A phenylalanine sits in a loop at the middle of this site on a bacterial response regulator, flanked by two helices that mix charged and hydrophobic side chains. The binder is a 77-residue miniprotein. All structures and binding effects here are computed, and none is measured.

Target sequence, possibly one domain of the protein: MAISVLLVDDEENFVETLAKRLTLRRFDIITATRADQAFAALNENPIDVVLLDVRMPDLDGIEATRTIKNAHPLVEVILLTGHASIETSLEGMEMGAFDYLLKPVNIDELVYKIEDAHRKKELQEEKIRRLAEKTDDAGGEE

Starting binder: SSPLKEFRELVYKNPSKEEIKKFLEDLFEAEADEILEVISFYMRMFGDGSNFVRKEYKKMKTKEAIEEYLRKLIKEI

The central residue is target Phe98. Binder helix 3 lies against it, helix 1 meets the target helix carrying Asp116 and Arg119, and helix 4 meets the one carrying Leu90, Met93 and Glu94. Every residue numbered 87 or higher belongs to the target. Each step is made on the baseline, the best design so far, and compared with it.

## Step 1: p.Lys58Arg

The swap p.Lys58Arg, in helix 4, is predicted to improve binding. Lysine forms a salt bridge with target Glu94. Arginine keeps it, adds another to Glu87 and rests against Leu90, probably because its broad guanidinium group can span both carboxylates. Arg58 enters the baseline.

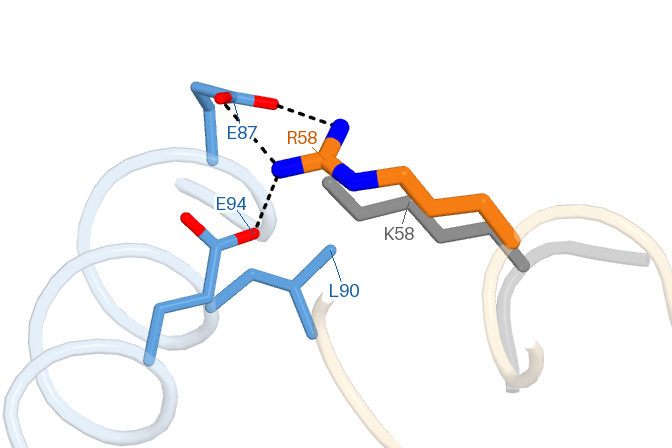
The p.Lys58Arg swap, with the old side chain in gray, the new one in orange and target Glu87, Leu90 and Glu94 in blue. Only one of the repeated predictions is pictured each time, with dashes for its possible hydrogen bonds; only those that persist from model to model count as bonds in the text.

## Step 2: p.Asn14Asp and p.Phe41Pro

With p.Asn14Asp and p.Phe41Pro, computed binding goes down sharply. In the baseline, the binder's loop residue Asn14 only grazes target Arg119, while Phe41 lies against Asp116. The variant cannot be placed reliably on the target. Proline may disrupt helix 3, though the two swaps are not tested apart. Neither is kept.

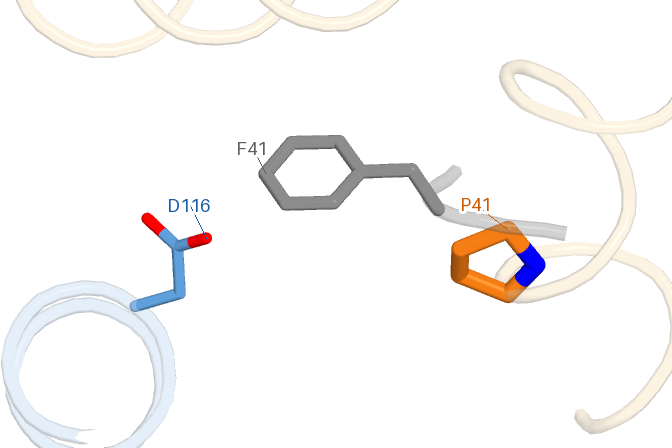
The p.Phe41Pro swap near target Asp116, with the variant laid onto the baseline pose.

## Step 3: p.Arg44Gly

In helix 3, p.Arg44Gly is predicted to impair binding. Arginine forms a salt bridge with target Asp99 and covers Met93 and Phe98, whereas glycine retains only the backbone hydrogen bond to Lys120. Binder Arg54 also stops packing against Glu94. The missing side chain is the likely cause, perhaps along with a looser helix, and Arg44 stays.

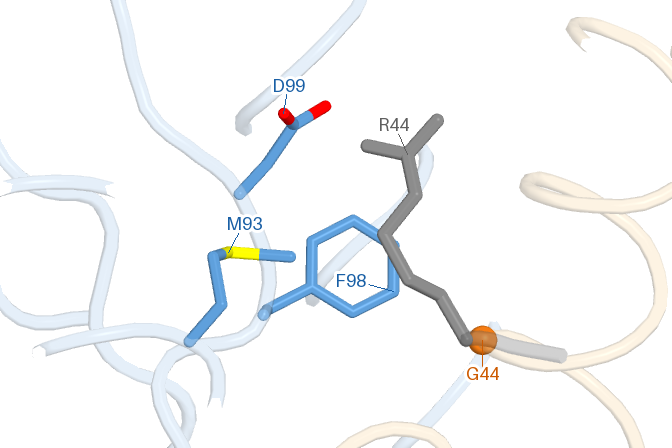
The p.Arg44Gly swap with target Met93, Phe98 and Asp99.

## Step 4: p.Phe41Tyr and p.Phe46Tyr

The variant carrying p.Phe41Tyr and p.Phe46Tyr is predicted to bind better. Both helix 3 rings keep their target partners, Asp116 and Leu123 respectively. Tyr41 adds a hydrogen bond to Asp116, and binder Met45 now reaches Leu123. A hydroxyl donating to a carboxylate is a plausible source of the gain, but neither swap can be credited alone. Both are carried forward.

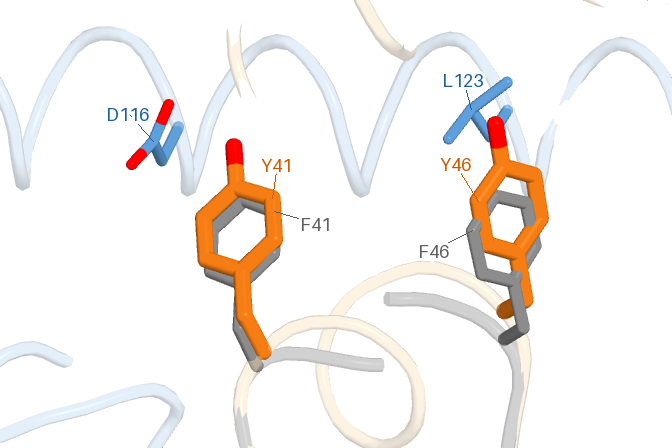
The p.Phe41Tyr and p.Phe46Tyr swaps with target Asp116 and Leu123.

## Step 5: p.Met45Ile and p.Ser50Ala

After p.Met45Ile and p.Ser50Ala, predicted binding is essentially unchanged. From helix 3, Met45 touches target Phe98, Arg119, Lys120 and Leu123, while isoleucine touches Phe98 and Asp116. In helix 4, Ala50 sits against Glu94 as serine does. A new hydrogen bond from the backbone of binder Gly47 to Lys120 also appears. Gains and losses may cancel, and the baseline stands.

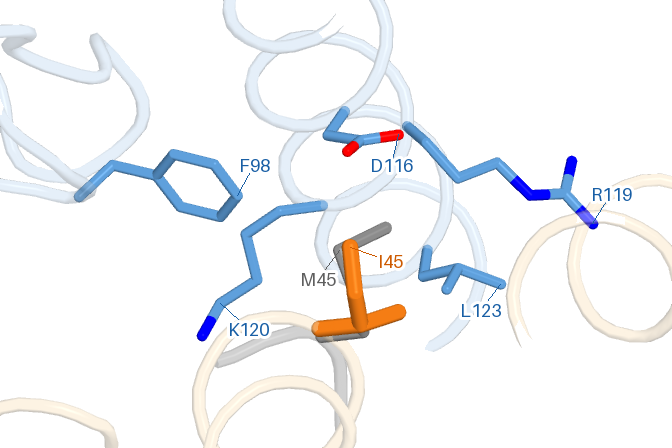
The p.Met45Ile swap with target Phe98, Asp116, Arg119, Lys120 and Leu123.

## Step 6: p.Tyr46Trp and p.Arg54Asn

Together, p.Tyr46Trp and p.Arg54Asn are predicted to be damaging. Tryptophan preserves the contact with target Leu123. In helix 4, Arg54 lies along Glu94 and hydrogen-bonds to its backbone, but asparagine bonds to the Leu90 backbone instead. Binder Ser50 and Val53 lose Glu94, and Val53 loses Leu90 too. This suggests that helix 4 shifts, although the blame cannot be divided. Both swaps are dropped.

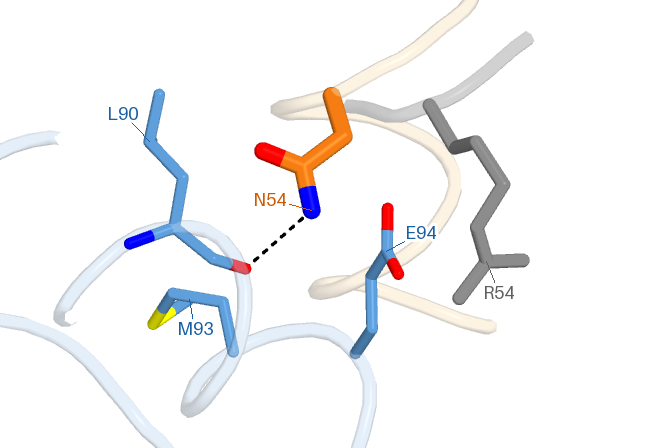
The p.Arg54Asn swap with target Leu90, Met93 and Glu94, the old binder laid onto the new pose.

## Step 7: p.Met45Val

With p.Met45Val, the design is predicted to bind worse. Of methionine's target partners, valine keeps only Phe98. The bond from binder Gly47 to Lys120 appears again, but is evidently not enough. Valine is probably too short, as it also misses the Asp116 contact that isoleucine makes. Met45 stays.

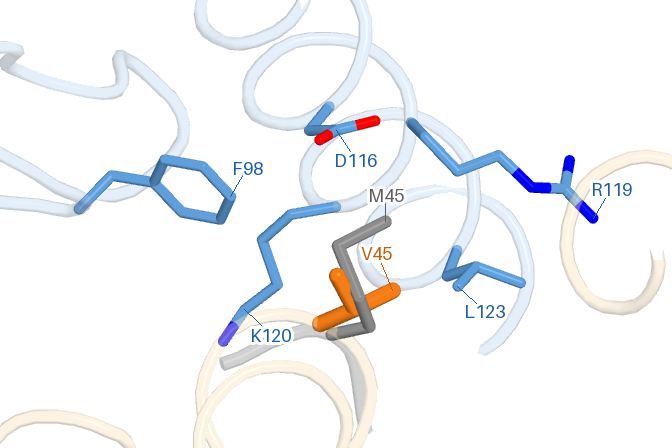
The p.Met45Val swap with target Phe98, Asp116, Arg119, Lys120 and Leu123.

## Step 8: p.Ser50Pro

The swap p.Ser50Pro is predicted to be tolerated, with no clear change in binding. Like serine, proline rests on target Glu94. Position 50 is probably close enough to the start of helix 4 that proline's missing amide hydrogen costs little. The baseline retains serine.

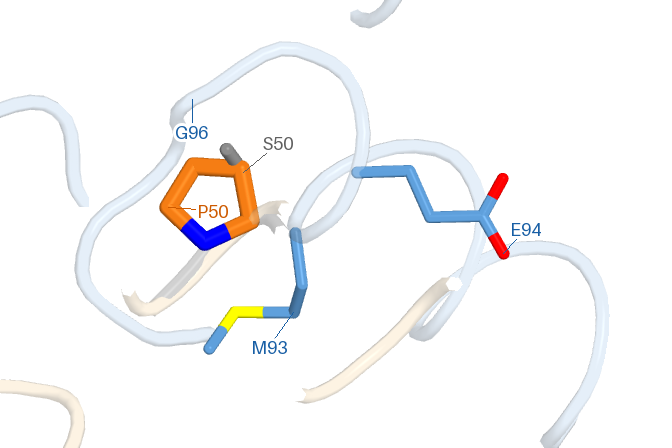
The p.Ser50Pro swap with target Met93, Glu94 and Gly96.

## Step 9: p.Tyr46Arg

On its own, p.Tyr46Arg is predicted to impair binding severely. The tyrosine ring covers target Leu123, whereas arginine merely brushes Gln124. Binder Met45 also loses Leu123, and Arg44 loses its backbone bond to Lys120, although Ser50 gains a hydrogen bond to the Glu94 backbone. A flexible, charged side chain seems a poor substitute for a ring against leucine, so Tyr46 remains.

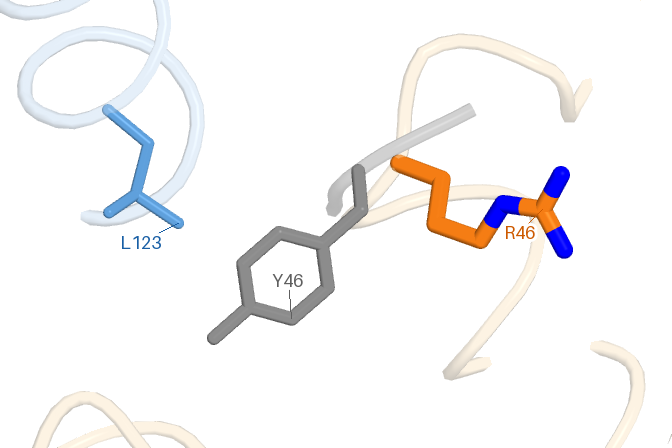
The p.Tyr46Arg swap with target Leu123.

## Step 10: p.Met45Glu

With p.Met45Glu, predicted binding is greatly reduced. Methionine lies among target Phe98, Leu123 and the long side chains of Arg119 and Lys120. The variant's placement is too uncertain to give new contacts. Despite the positive charges nearby, the spot probably calls for nonpolar packing, where a carboxylate would be costly to bury. The swap is discarded.

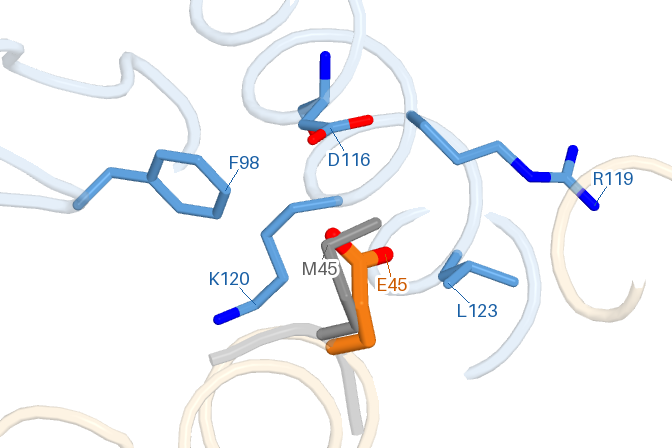
The p.Met45Glu variant laid onto the baseline pose, with target Phe98, Asp116, Arg119, Lys120 and Leu123.

## Step 11: p.Ser50Asn

The p.Ser50Asn variant is predicted to bind worse. Asparagine trades serine's contact with target Glu94 for hydrogen bonds to the backbones of Met93 and Ala97 and a contact with Gly96. Binder Val53 also comes off Glu94. The new bonds may not repay the lost packing, since alanine and proline, which stay on Glu94, appear tolerated. Ser50 is retained.

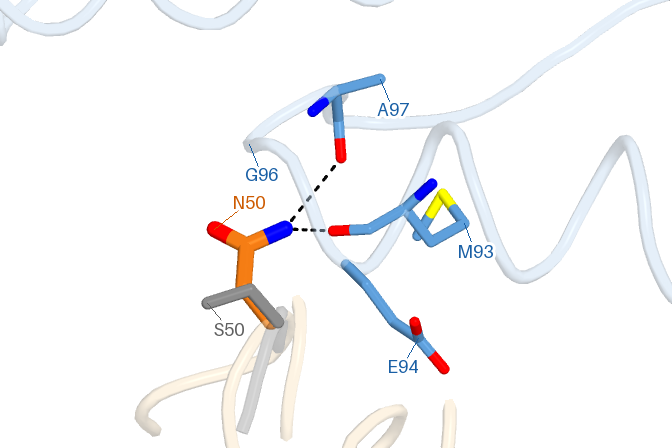
The p.Ser50Asn swap with target Met93, Glu94, Gly96 and Ala97.

## Step 12: p.Arg54Tyr

After p.Arg54Tyr, computed binding goes down. Arginine's packing and hydrogen bond at target Glu94 vanish, and tyrosine finds no lasting partner. Binder Ser50 and Val53 lose the same contacts as in step 6, which suggests that Arg54 helps seat this stretch of helix 4. It stays in the baseline.

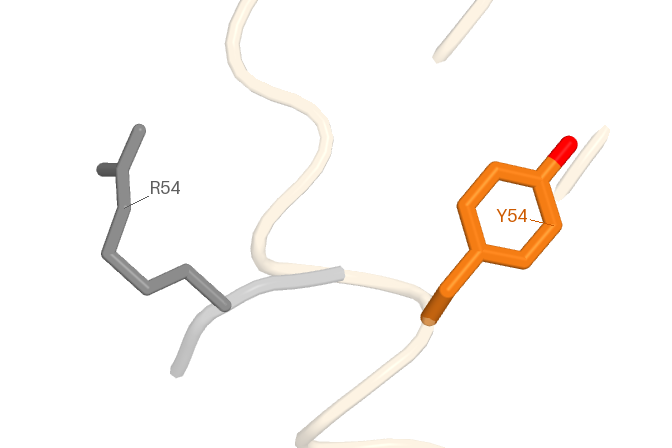
The p.Arg54Tyr swap, with the old binder laid onto the new pose.

## Step 13: p.Tyr57Phe and p.Arg58Ala

The helix 4 pair p.Tyr57Phe and p.Arg58Ala is predicted to impair binding. Both original residues touch target Leu90, and Arg58 bridges Glu87 and Glu94, but neither replacement holds a steady contact. Binder Val53 leaves Leu90 and Met93, and Asn51 takes over from Ser50 against Glu94. The lost salt bridges probably matter, while the role of the tyrosine hydroxyl is unresolved. Neither swap is adopted.

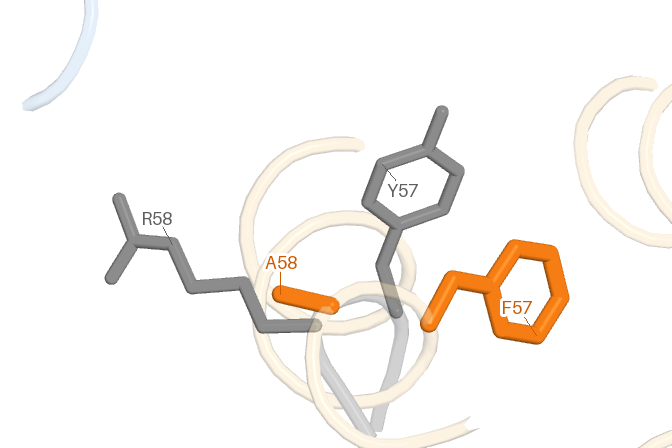
The p.Tyr57Phe and p.Arg58Ala swaps, with the old binder laid onto the new pose.

## Step 14: p.Tyr46Trp and p.Arg58His

Combining p.Tyr46Trp with p.Arg58His is predicted to be highly damaging. Tryptophan again stays on target Leu123. Histidine, shorter and mostly neutral, makes none of arginine's contacts, and binder Val53 and Tyr57 lose Glu94 and Leu90 respectively. The visible losses point to position 58, but tryptophan is never tested alone and may add to the cost. The baseline stands.

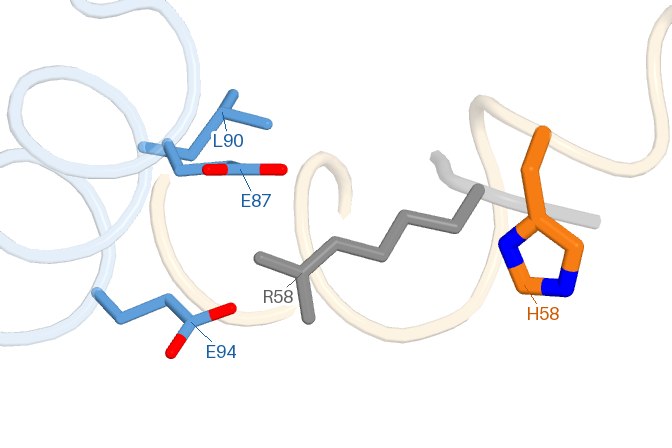
The p.Arg58His swap with target Glu87, Leu90 and Glu94.

## Step 15: p.Arg58Val

With p.Arg58Val alone, predicted binding is reduced. Valine gives up both salt bridges and the contact with target Leu90, and binder Val53 detaches from Leu90, Met93 and Glu94. Binder Arg54 picks up a salt bridge to Glu94, apparently without making up the loss. This single swap supports the value of a long, positive side chain here, and Arg58 is kept.

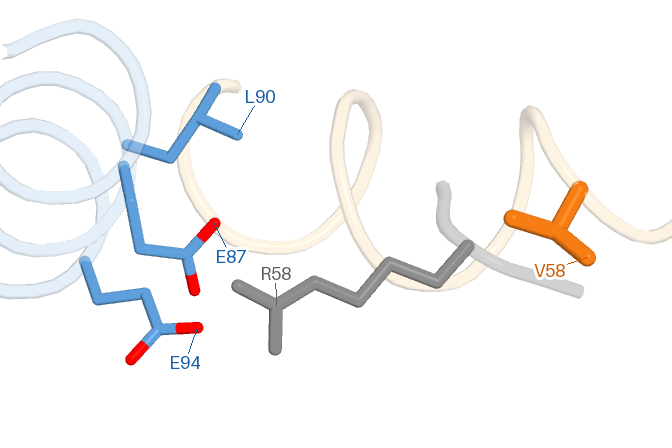
The p.Arg58Val swap with target Glu87, Leu90 and Glu94.

## Step 16: p.Tyr12Arg and p.Met45Ile

The design with p.Tyr12Arg and p.Met45Ile is predicted to bind far worse. In helix 1, Tyr12 hydrogen-bonds to target Asp116 and to the backbones of Glu115 and Asp116, and leans on Arg119. Arginine instead forms salt bridges with both acids and a backbone bond to Arg119. Binder Arg8 stops packing against Asp116, and Val11 loses its bond to Arg119. Ile45 makes the same contacts as in the neutral step 5, so position 12 is the likelier cause, though it is not isolated. Both swaps are dropped.

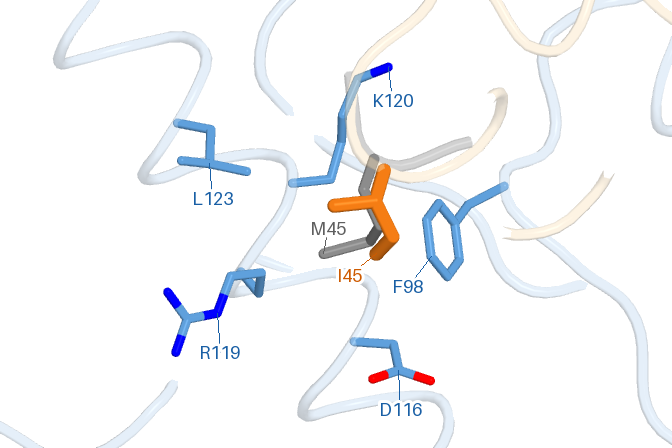
The p.Met45Ile swap with target Phe98, Asp116, Arg119, Lys120 and Leu123.

## Step 17: p.Gly49Ile

In helix 4, p.Gly49Ile is predicted to be advantageous. Glycine has no stable contact with the target, while isoleucine settles against Met93. Binder Arg44 also gains packing against Asp99. Covering more of a hydrophobic methionine is the likely benefit, and Ile49 joins the baseline.

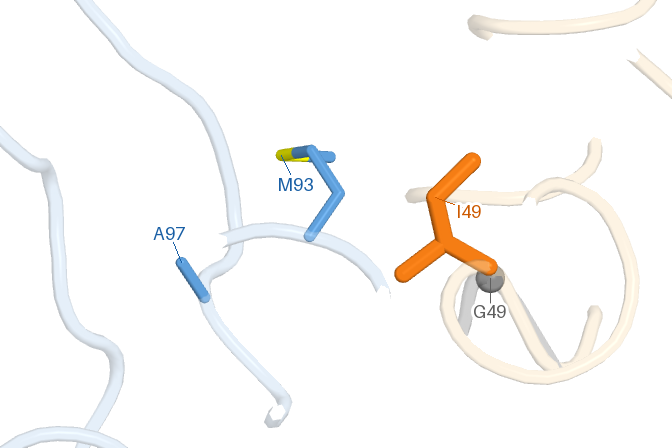
The p.Gly49Ile swap with target Met93 and Ala97.

## The resulting design

The best design of the series carries p.Phe41Tyr, p.Phe46Tyr, p.Gly49Ile and p.Lys58Arg. It is predicted to bind far better than the start, and its interface is modelled with confidence.

Final binder: SSPLKEFRELVYKNPSKEEIKKFLEDLFEAEADEILEVISYYMRMYGDISNFVRKEYRKMKTKEAIEEYLRKLIKEI

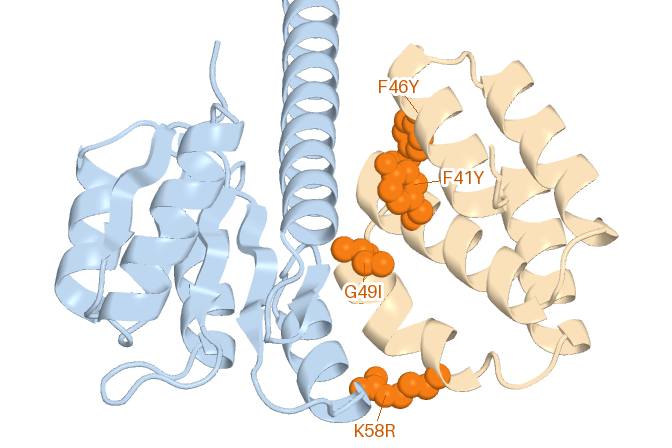
The whole final complex, with the target in pale blue, the binder in pale orange and the side chains that differ from the start as orange spheres.

## What this target wants

In binder helix 3, the predictions favor a long nonpolar side chain at position 45, against target Phe98 and its neighbours. Methionine fits, and isoleucine is tolerated alongside Ala50. They also favor Arg44 paired with target Asp99 and aromatic rings at 41 and 46, against Asp116 and Leu123, with two tyrosines the best combination tried. In helix 1, Tyr12 appears worth keeping for its hydrogen bonds and its packing against Arg119.

In helix 4, the predictions favor arginine at 54 and 58, both meeting target Glu94 and the latter also Glu87. Hydrophobic surfaces from Ile49, Val53 and Tyr57 cover Leu90 and Met93, and position 50 suits a compact residue that stays against Glu94.

The predictions argue against valine or glutamate at 45, glycine at 44, arginine at 46, asparagine at 50 and giving up either helix 4 arginine. On the weaker evidence of paired swaps, they also argue against proline at 41 and arginine at 12. In this series, new hydrogen bonds or salt bridges generally fail to raise predicted binding when they come at the cost of existing packing.